Designing a minibinder for an Actinomycetes response regulator transcription factor

Target sequence: MTERLMDLVSTGRATASPDPRLDRLSEREVEVLTRVGLGETNDEIASALHLSPATARTYVSRILAKLSARDRPELVVIAHRSGLVR

Starting binder: SMVYINFFFELKLSGISESEVKEFEEKFAKKLAELLKKLGVTDVEVEAVFGADGNTITENDIDVYVDEKDEPKMTLENMAKLVKKALKALN

In silico complex, binder last:
């Protein structure tokens, strides 16, 4: 039986976007995409953000879907063209 | 027209293995959408990531896609209450 103990921190944040294709990335996903653009591996991203590698893979997968990108190299290109990295 | 609203919550949730996280995310998103529909948000899509650090889920990154007319219902306070309710329902 799954343990049900939880602390939900009430200090969340919310953002809204009128164009879901341009502003669909969450703040966390922007952090992940930036690190992908800097050449970090999923293990490096996970370590930096205090997440499991599986979670980092999930965020990358979600970013790929949101940006209609084929693969990780395309994410690197997008990160540079969008100005997230120089 | 439709808008995306993102909610990010810190939490501590244990007892869910890494192999179960995807199923839990899907069930959570479905339950949260049901709760929003009960509040009158009829065209809603929910996607969620439960981020883990070791054996503890430490964050919940939620995208909600709703009609612009329903955006005023999507307050942080309302969403926090619904998230707690959805998590309790999935125990």
């Amino acid at each position: 039986m799954t343990e049900r103990l939880m602390d939900l921190v009430s200090t969340g944040r919310a953002t809204a976007s009128p164009d879901p294709r341009l502003d669909r990335l969450s703040e966390r996903e922007v952090e992940v995409l930036t690190r992908v653009g800097l050449g970090e591996t999923n293990d490096e991203i996970a370590s930096a953000l205090h997440l499991s590698p599986a979670t980092a893979r999930t965020y990358v997968s979600r970013i790929l879907a949101k940006l209609s990108a084929r693969d990780r190299p395309e994410l690197v290109v997008i990160a540079h063209r969008s100005g997230l990295v120089r | 027209s439709m808008v995306y609203i993102n909610f990010f919550f810190e939490l501590k949730l244990s007892g869910i293995s890494e192999s179960e996280v995807k199923e839990f995310e899907e069930k959570f998103a479905k339950k949260l959408a049901e709760l929003l529909k009960k509040l009158g948000v009829t065209d809603v899509e929910v996607e969620a990531v439960f981020g883990a650090d070791g054996n503890t889920i430490t964050e919940n990154d939620i995208d909600v896609y709703v009609d612009e007319k329903d955006e005023p219902k999507m307050t942080l306070e309302n969403m926090a209450k619904l998230v707690k309710k959805a998590l309790k329902a999935l125990n």

All structures and binding changes here are a computational model's predictions, not experimental observations.

1. Q: The binder's E10 touches target V9 and hydrogen-bonds with it through the backbone. Its D61 engages target S26, Y59 and R62, and its Y65 rests on target P20. What do E10→D, D61→A and Y65→F do? A: The mutant is predicted to bind far worse, with no reliable placement on the target. Alanine cannot keep D61's salt bridge to R62, a plausible cost, though any of the edits could contribute.

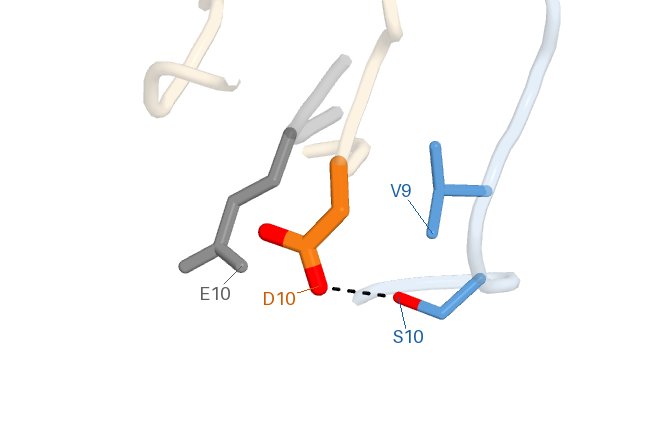
E10→D beside target V9 and S10, with the old side chain gray, the new one orange and target residues blue. Here and below, any dashes link polar atoms that lie close in one sampled model; a bond that most other predictions lack is treated as absent in the text.

2. Q: Binder K12 shares a backbone hydrogen bond with target D7, while binder E47 and E71 graze target R62 and A16. How do K12→R, E47→R and E71→I fare? A: Together they are predicted to diminish binding sharply, leaving the binder's position uncertain. An arginine at 47 may repel R62, but that edit is not tested alone.

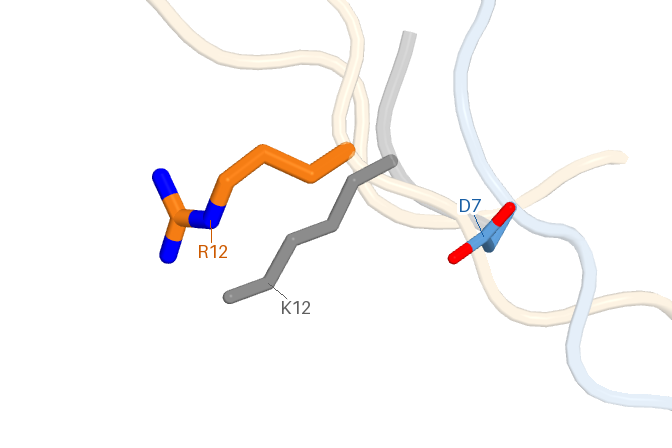
K12→R with target D7.

3. Q: Binder L13 lies against target M6, and binder D61 and D63 form salt bridges to target R62, with D63 also reaching K66. What follows from L13→I, D61→G and D63→E? A: This mutant is much less likely to bind, by the model, which finds no convincing arrangement. Removing one acid and lengthening the other may spoil their fit to the basic patch.

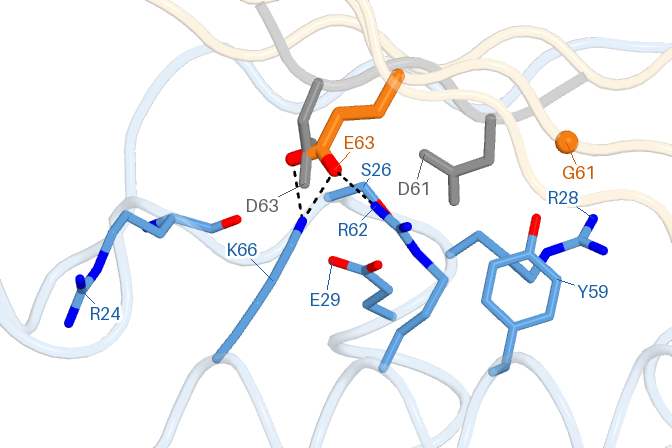
D63→E and D61→G near target S26, Y59, R62 and K66.

4. Q: Binder F9 contacts target L8 and G12, binder L11 also meets L8, and binder E18 touches target A54. What about F9→M, L11→I and E18→P? A: Binding is predicted to be far worse, and no dependable complex emerges. Proline may disrupt the binder's first helix, or the other edits may loosen the hold on L8.

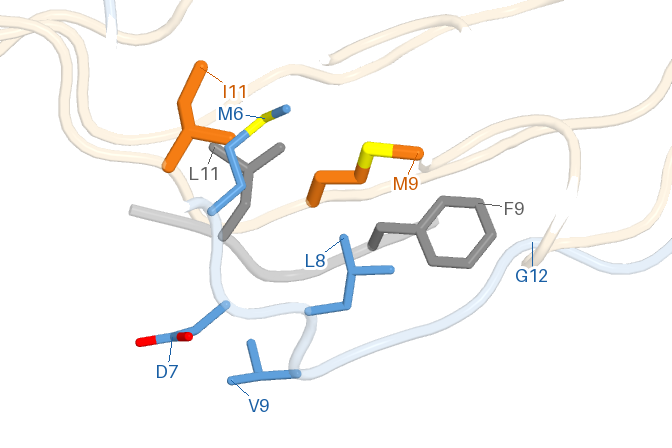
F9→M and L11→I near target M6, L8 and G12.

5. Q: On the binder's first strand, M2 only brushes target P18 and P20. What does M2→R do? A: It is predicted to boost binding, and this mutant becomes the baseline. The arginine lightly touches target D19, while binder L87 leaves target M6. Attraction to the acidic D19 may help, though so faint a contact is thin evidence.

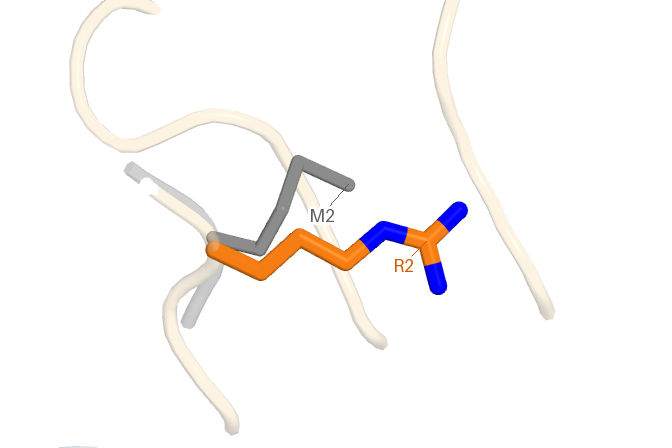
M2→R, with no target residue close enough to draw.

6. Q: E45, on the binder's second strand, has no lasting contact with the target. Does E45→I matter? A: The mutant is predicted to bind much worse and has no trustworthy placement. The contacts do not explain why.

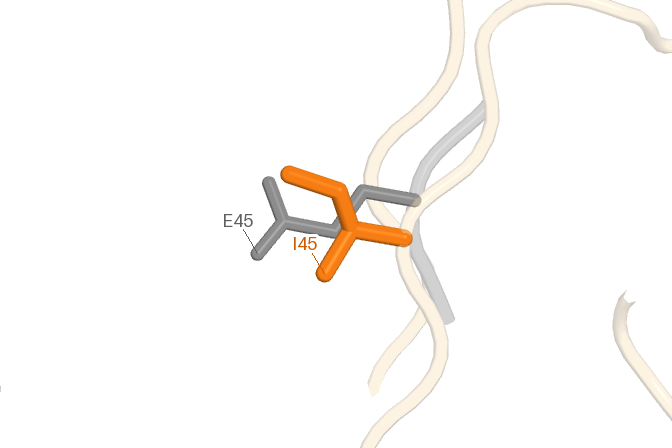
E45→I, with no target residue near enough to show.

7. Q: A80, in the binder's third helix, makes no consistent target contact. How does A80→L fare? A: By the model, binding becomes far less likely, with no clear docking position. No lost contact at this site accounts for it, but leucine may be too bulky here.

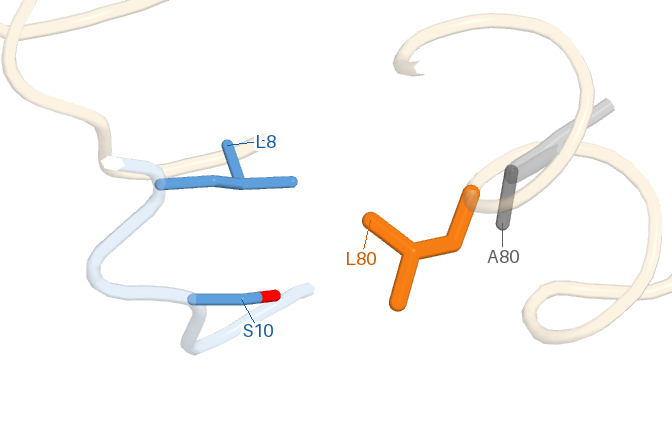
A80→L with target L8 and S10.

8. Q: Binder F8 skims target T11, G12, R28 and Y59, binder E10 skims target L8, V9 and T11, and binder N91 has no regular partner. What comes of F8→A, E10→Q and N91→Q? A: The set is predicted to diminish binding greatly, and the complex is unresolved. Losing the aromatic ring is one possible cause among these edits.

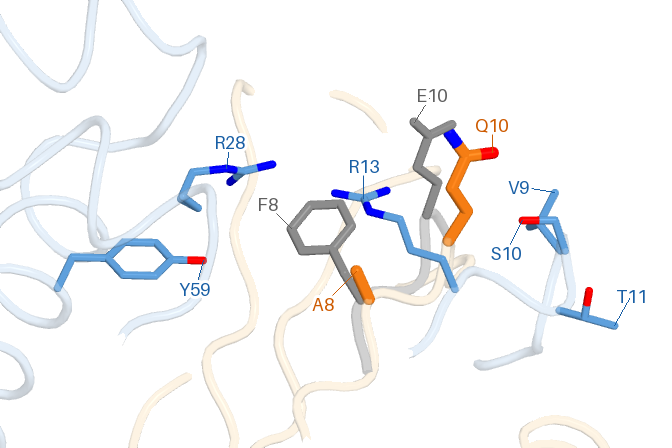
E10→Q and F8→A near target V9, T11, R28 and Y59.

9. Q: Binder R2 grazes target D19, and binder E10 grazes target L8, V9 and T11. Binder E59 forms a salt bridge with target R28, touches target L51 and hydrogen-bonds to target Y59. What do R2→L, E10→N and E59→W bring? A: The mutant is predicted to bind far worse, without a credible placement. Bulky, neutral tryptophan cannot replace the salt bridge, although the other edits may share the blame.

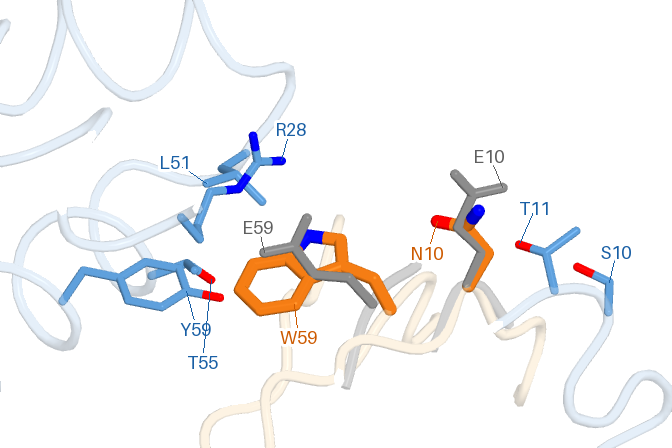
E59→W and E10→N laid onto the baseline's pose, near target S10, R28, L51 and Y59.

10. Q: On the binder's second strand, A52 hydrogen-bonds through its backbone to target S52 and T55. Binder N60 and M74 have no steady partners. What happens with A52→L, N60→I and M74→F? A: This mutant is predicted to bind better and becomes the baseline. L52 keeps those bonds and adds a backbone bond to target S52, while I60 and F74 still lack steady target contacts. The binder shifts: its F8 settles on target R28, its F24 and N91 meet target M1, and its Y4 loses a bond to target R24. The new seating may explain the gain, but no single edit can claim it.

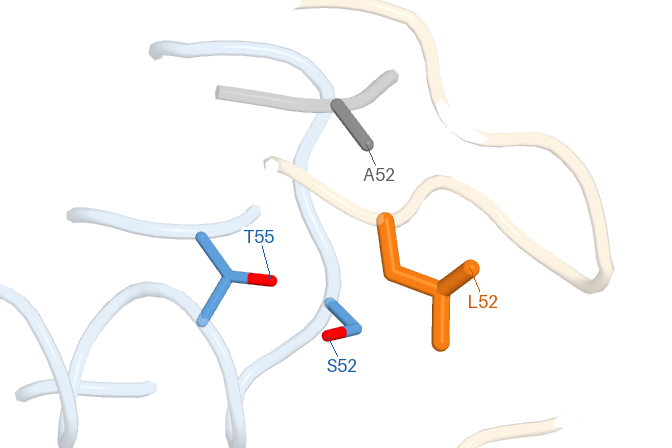
A52→L with target S52 and T55.

11. Q: Next door, binder G51 lightly touches target L51 and T55. What is the effect of G51→A? A: It is predicted to diminish binding steeply. Alanine makes the same light contacts, but binder F8 leaves target R28, and binder E59 loses target L51 and Y59. New contacts from binder L11 to target L8 and binder D61 to target Y59 apparently do not compensate. Even a methyl group may crowd this spot.

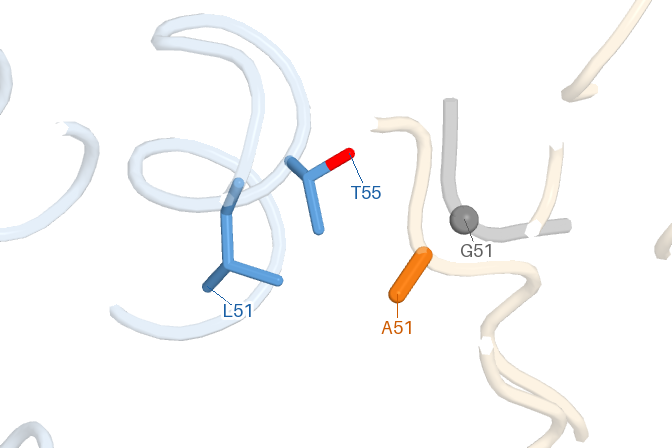
G51→A with target L51 and T55.

12. Q: Binder Y4 rests on target R24 and L25 and hydrogen-bonds to the backbone of target S26. Binder F8 engages target S10 and R28, and binder Y65 leans on R24. How do Y4→K, F8→V and Y65→P fare? A: The mutant is far less likely to bind, by the model, and cannot be placed with confidence. Stripping out the aromatic rings and putting proline into a strand could each do harm.

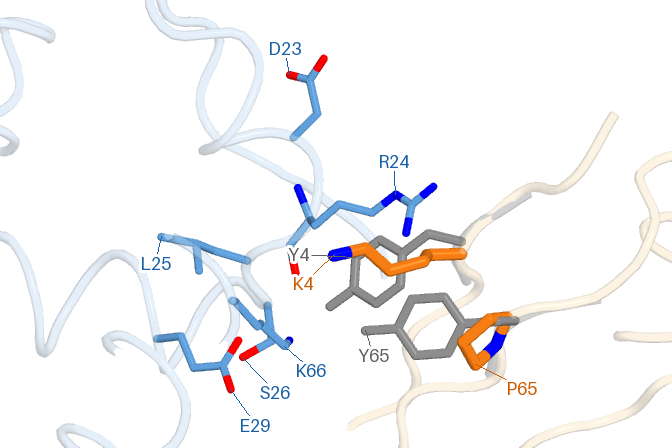
Y4→K and Y65→P laid onto the baseline's pose, near target R24, L25 and S26.

13. Q: Binder F8 lies against target R28 and shares a backbone hydrogen bond with target S10. What does F8→M do by itself? A: Predicted binding is much worse. Methionine still reaches R28, but the S10 bond goes, as do binder F9's contact with target L8 and binder N91's with target M1. Binder Y4 and D61 gain hydrogen bonds to target K66 and Y59. A flat, rigid ring may hold this strand in place better, consistent with the mutants carrying alanine or valine here.

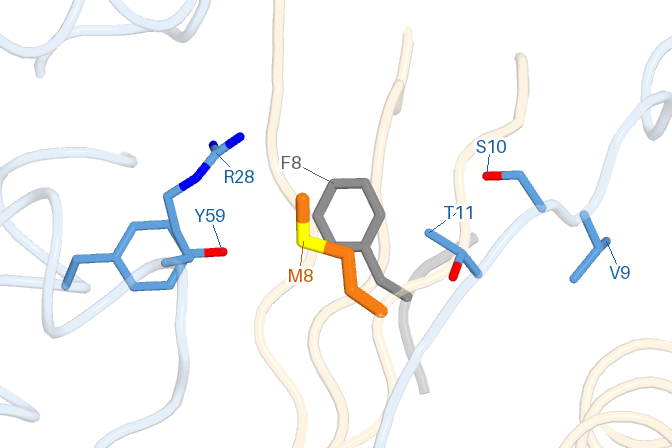
F8→M near target S10, R28 and Y59.

14. Q: Binder V49 nestles against T58, Y59 and R62 on a target helix. What about V49→S? A: The edit is predicted to diminish binding heavily. Serine hydrogen-bonds to R62 but gives up the packing. The binder shifts, gaining contacts with target G12, R13 and A14 while its F24 and D53 lose target M1 and H50. The site seems to need nonpolar bulk more than a hydrogen bond.

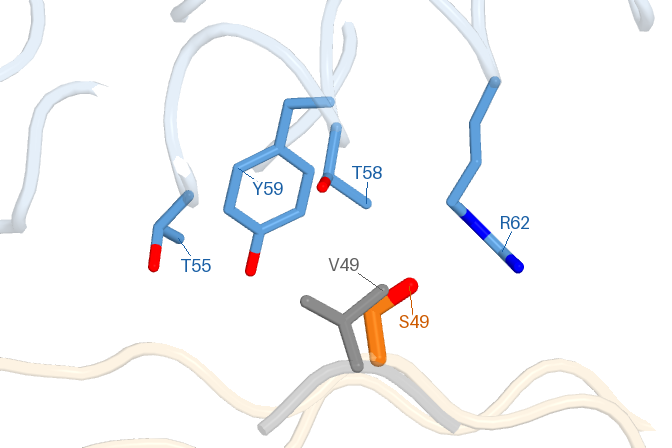
V49→S with target T58, Y59 and R62.

15. Q: Binder E47 forms a salt bridge with target R62, binder G51 brushes target L51 and T55, and binder K84 touches target L8. What results from E47→D, G51→D and K84→L? A: The mutant is predicted to bind far worse, with no settled position. Crowding at 51 would fit the alanine result, though the shorter acid at 47 could also matter.

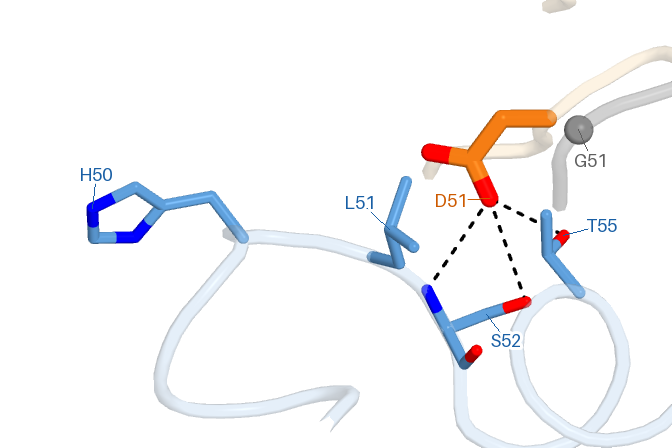
G51→D near target H50, L51, S52 and T55.

16. Q: Binder L11 grazes target L5, M6 and D7, binder K84 contacts target L8, and binder K88 has no steady partner. What do L11→K, K84→A and K88→F change? A: The mutant is predicted to bind about equally well, and the baseline stays. None of the new residues holds a target contact, and the binder shifts, its F24 and N91 leaving target M1. These contacts may be dispensable, unless the edits offset one another.

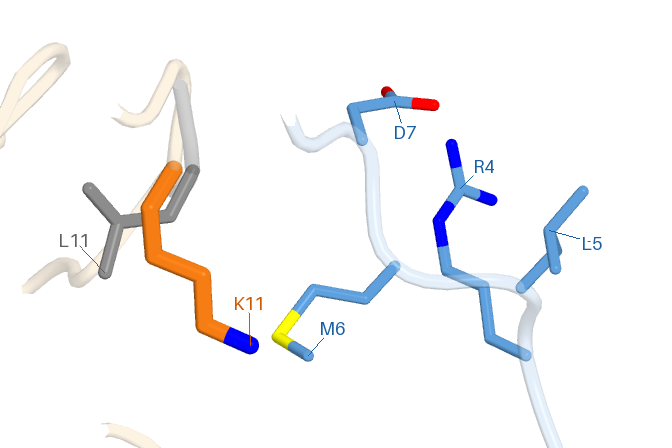
L11→K near target L5, M6 and D7.

The best design is mutant 10, which carries M2→R, A52→L, N60→I and M74→F. It is predicted to bind far better than the starting binder, with a confidently modelled interface.

Final sequence: SRVYINFFFELKLSGISESEVKEFEEKFAKKLAELLKKLGVTDVEVEAVFGLDGNTITEIDIDVYVDEKDEPKFTLENMAKLVKKALKALN

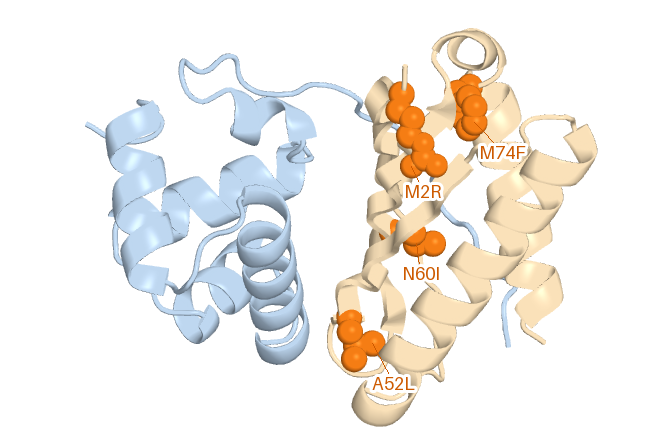
The whole final complex, with the target pale blue, the binder pale orange and side chains that differ from the start as orange spheres.

What does this target want? The predictions favor a binder whose second strand sits close to target L51 to R62, with nonpolar valine at binder 49, glycine at 51, and backbone hydrogen bonds from 52 to target S52 and T55. They also favor phenylalanine at binder 8, against target R28, and arginine over methionine at 2. Leucine at 52, isoleucine at 60 and phenylalanine at 74 are supported only as a set.

In the modelled interface, binder acids meet the target's basic residues: E59 pairs with R28, E47 with R62, and D63 with R62 and K66. Binder D61 hydrogen-bonds to target S26, and binder Y4 and Y65 cover target R24. Keeping these looks prudent, though they are only ever edited in combination.

The predictions argue against a side chain at binder 51, a small polar residue at 49, and losing the ring at 8. They also disfavor isoleucine at 45 and leucine at 80, even though the original residues there make no steady contact with the target.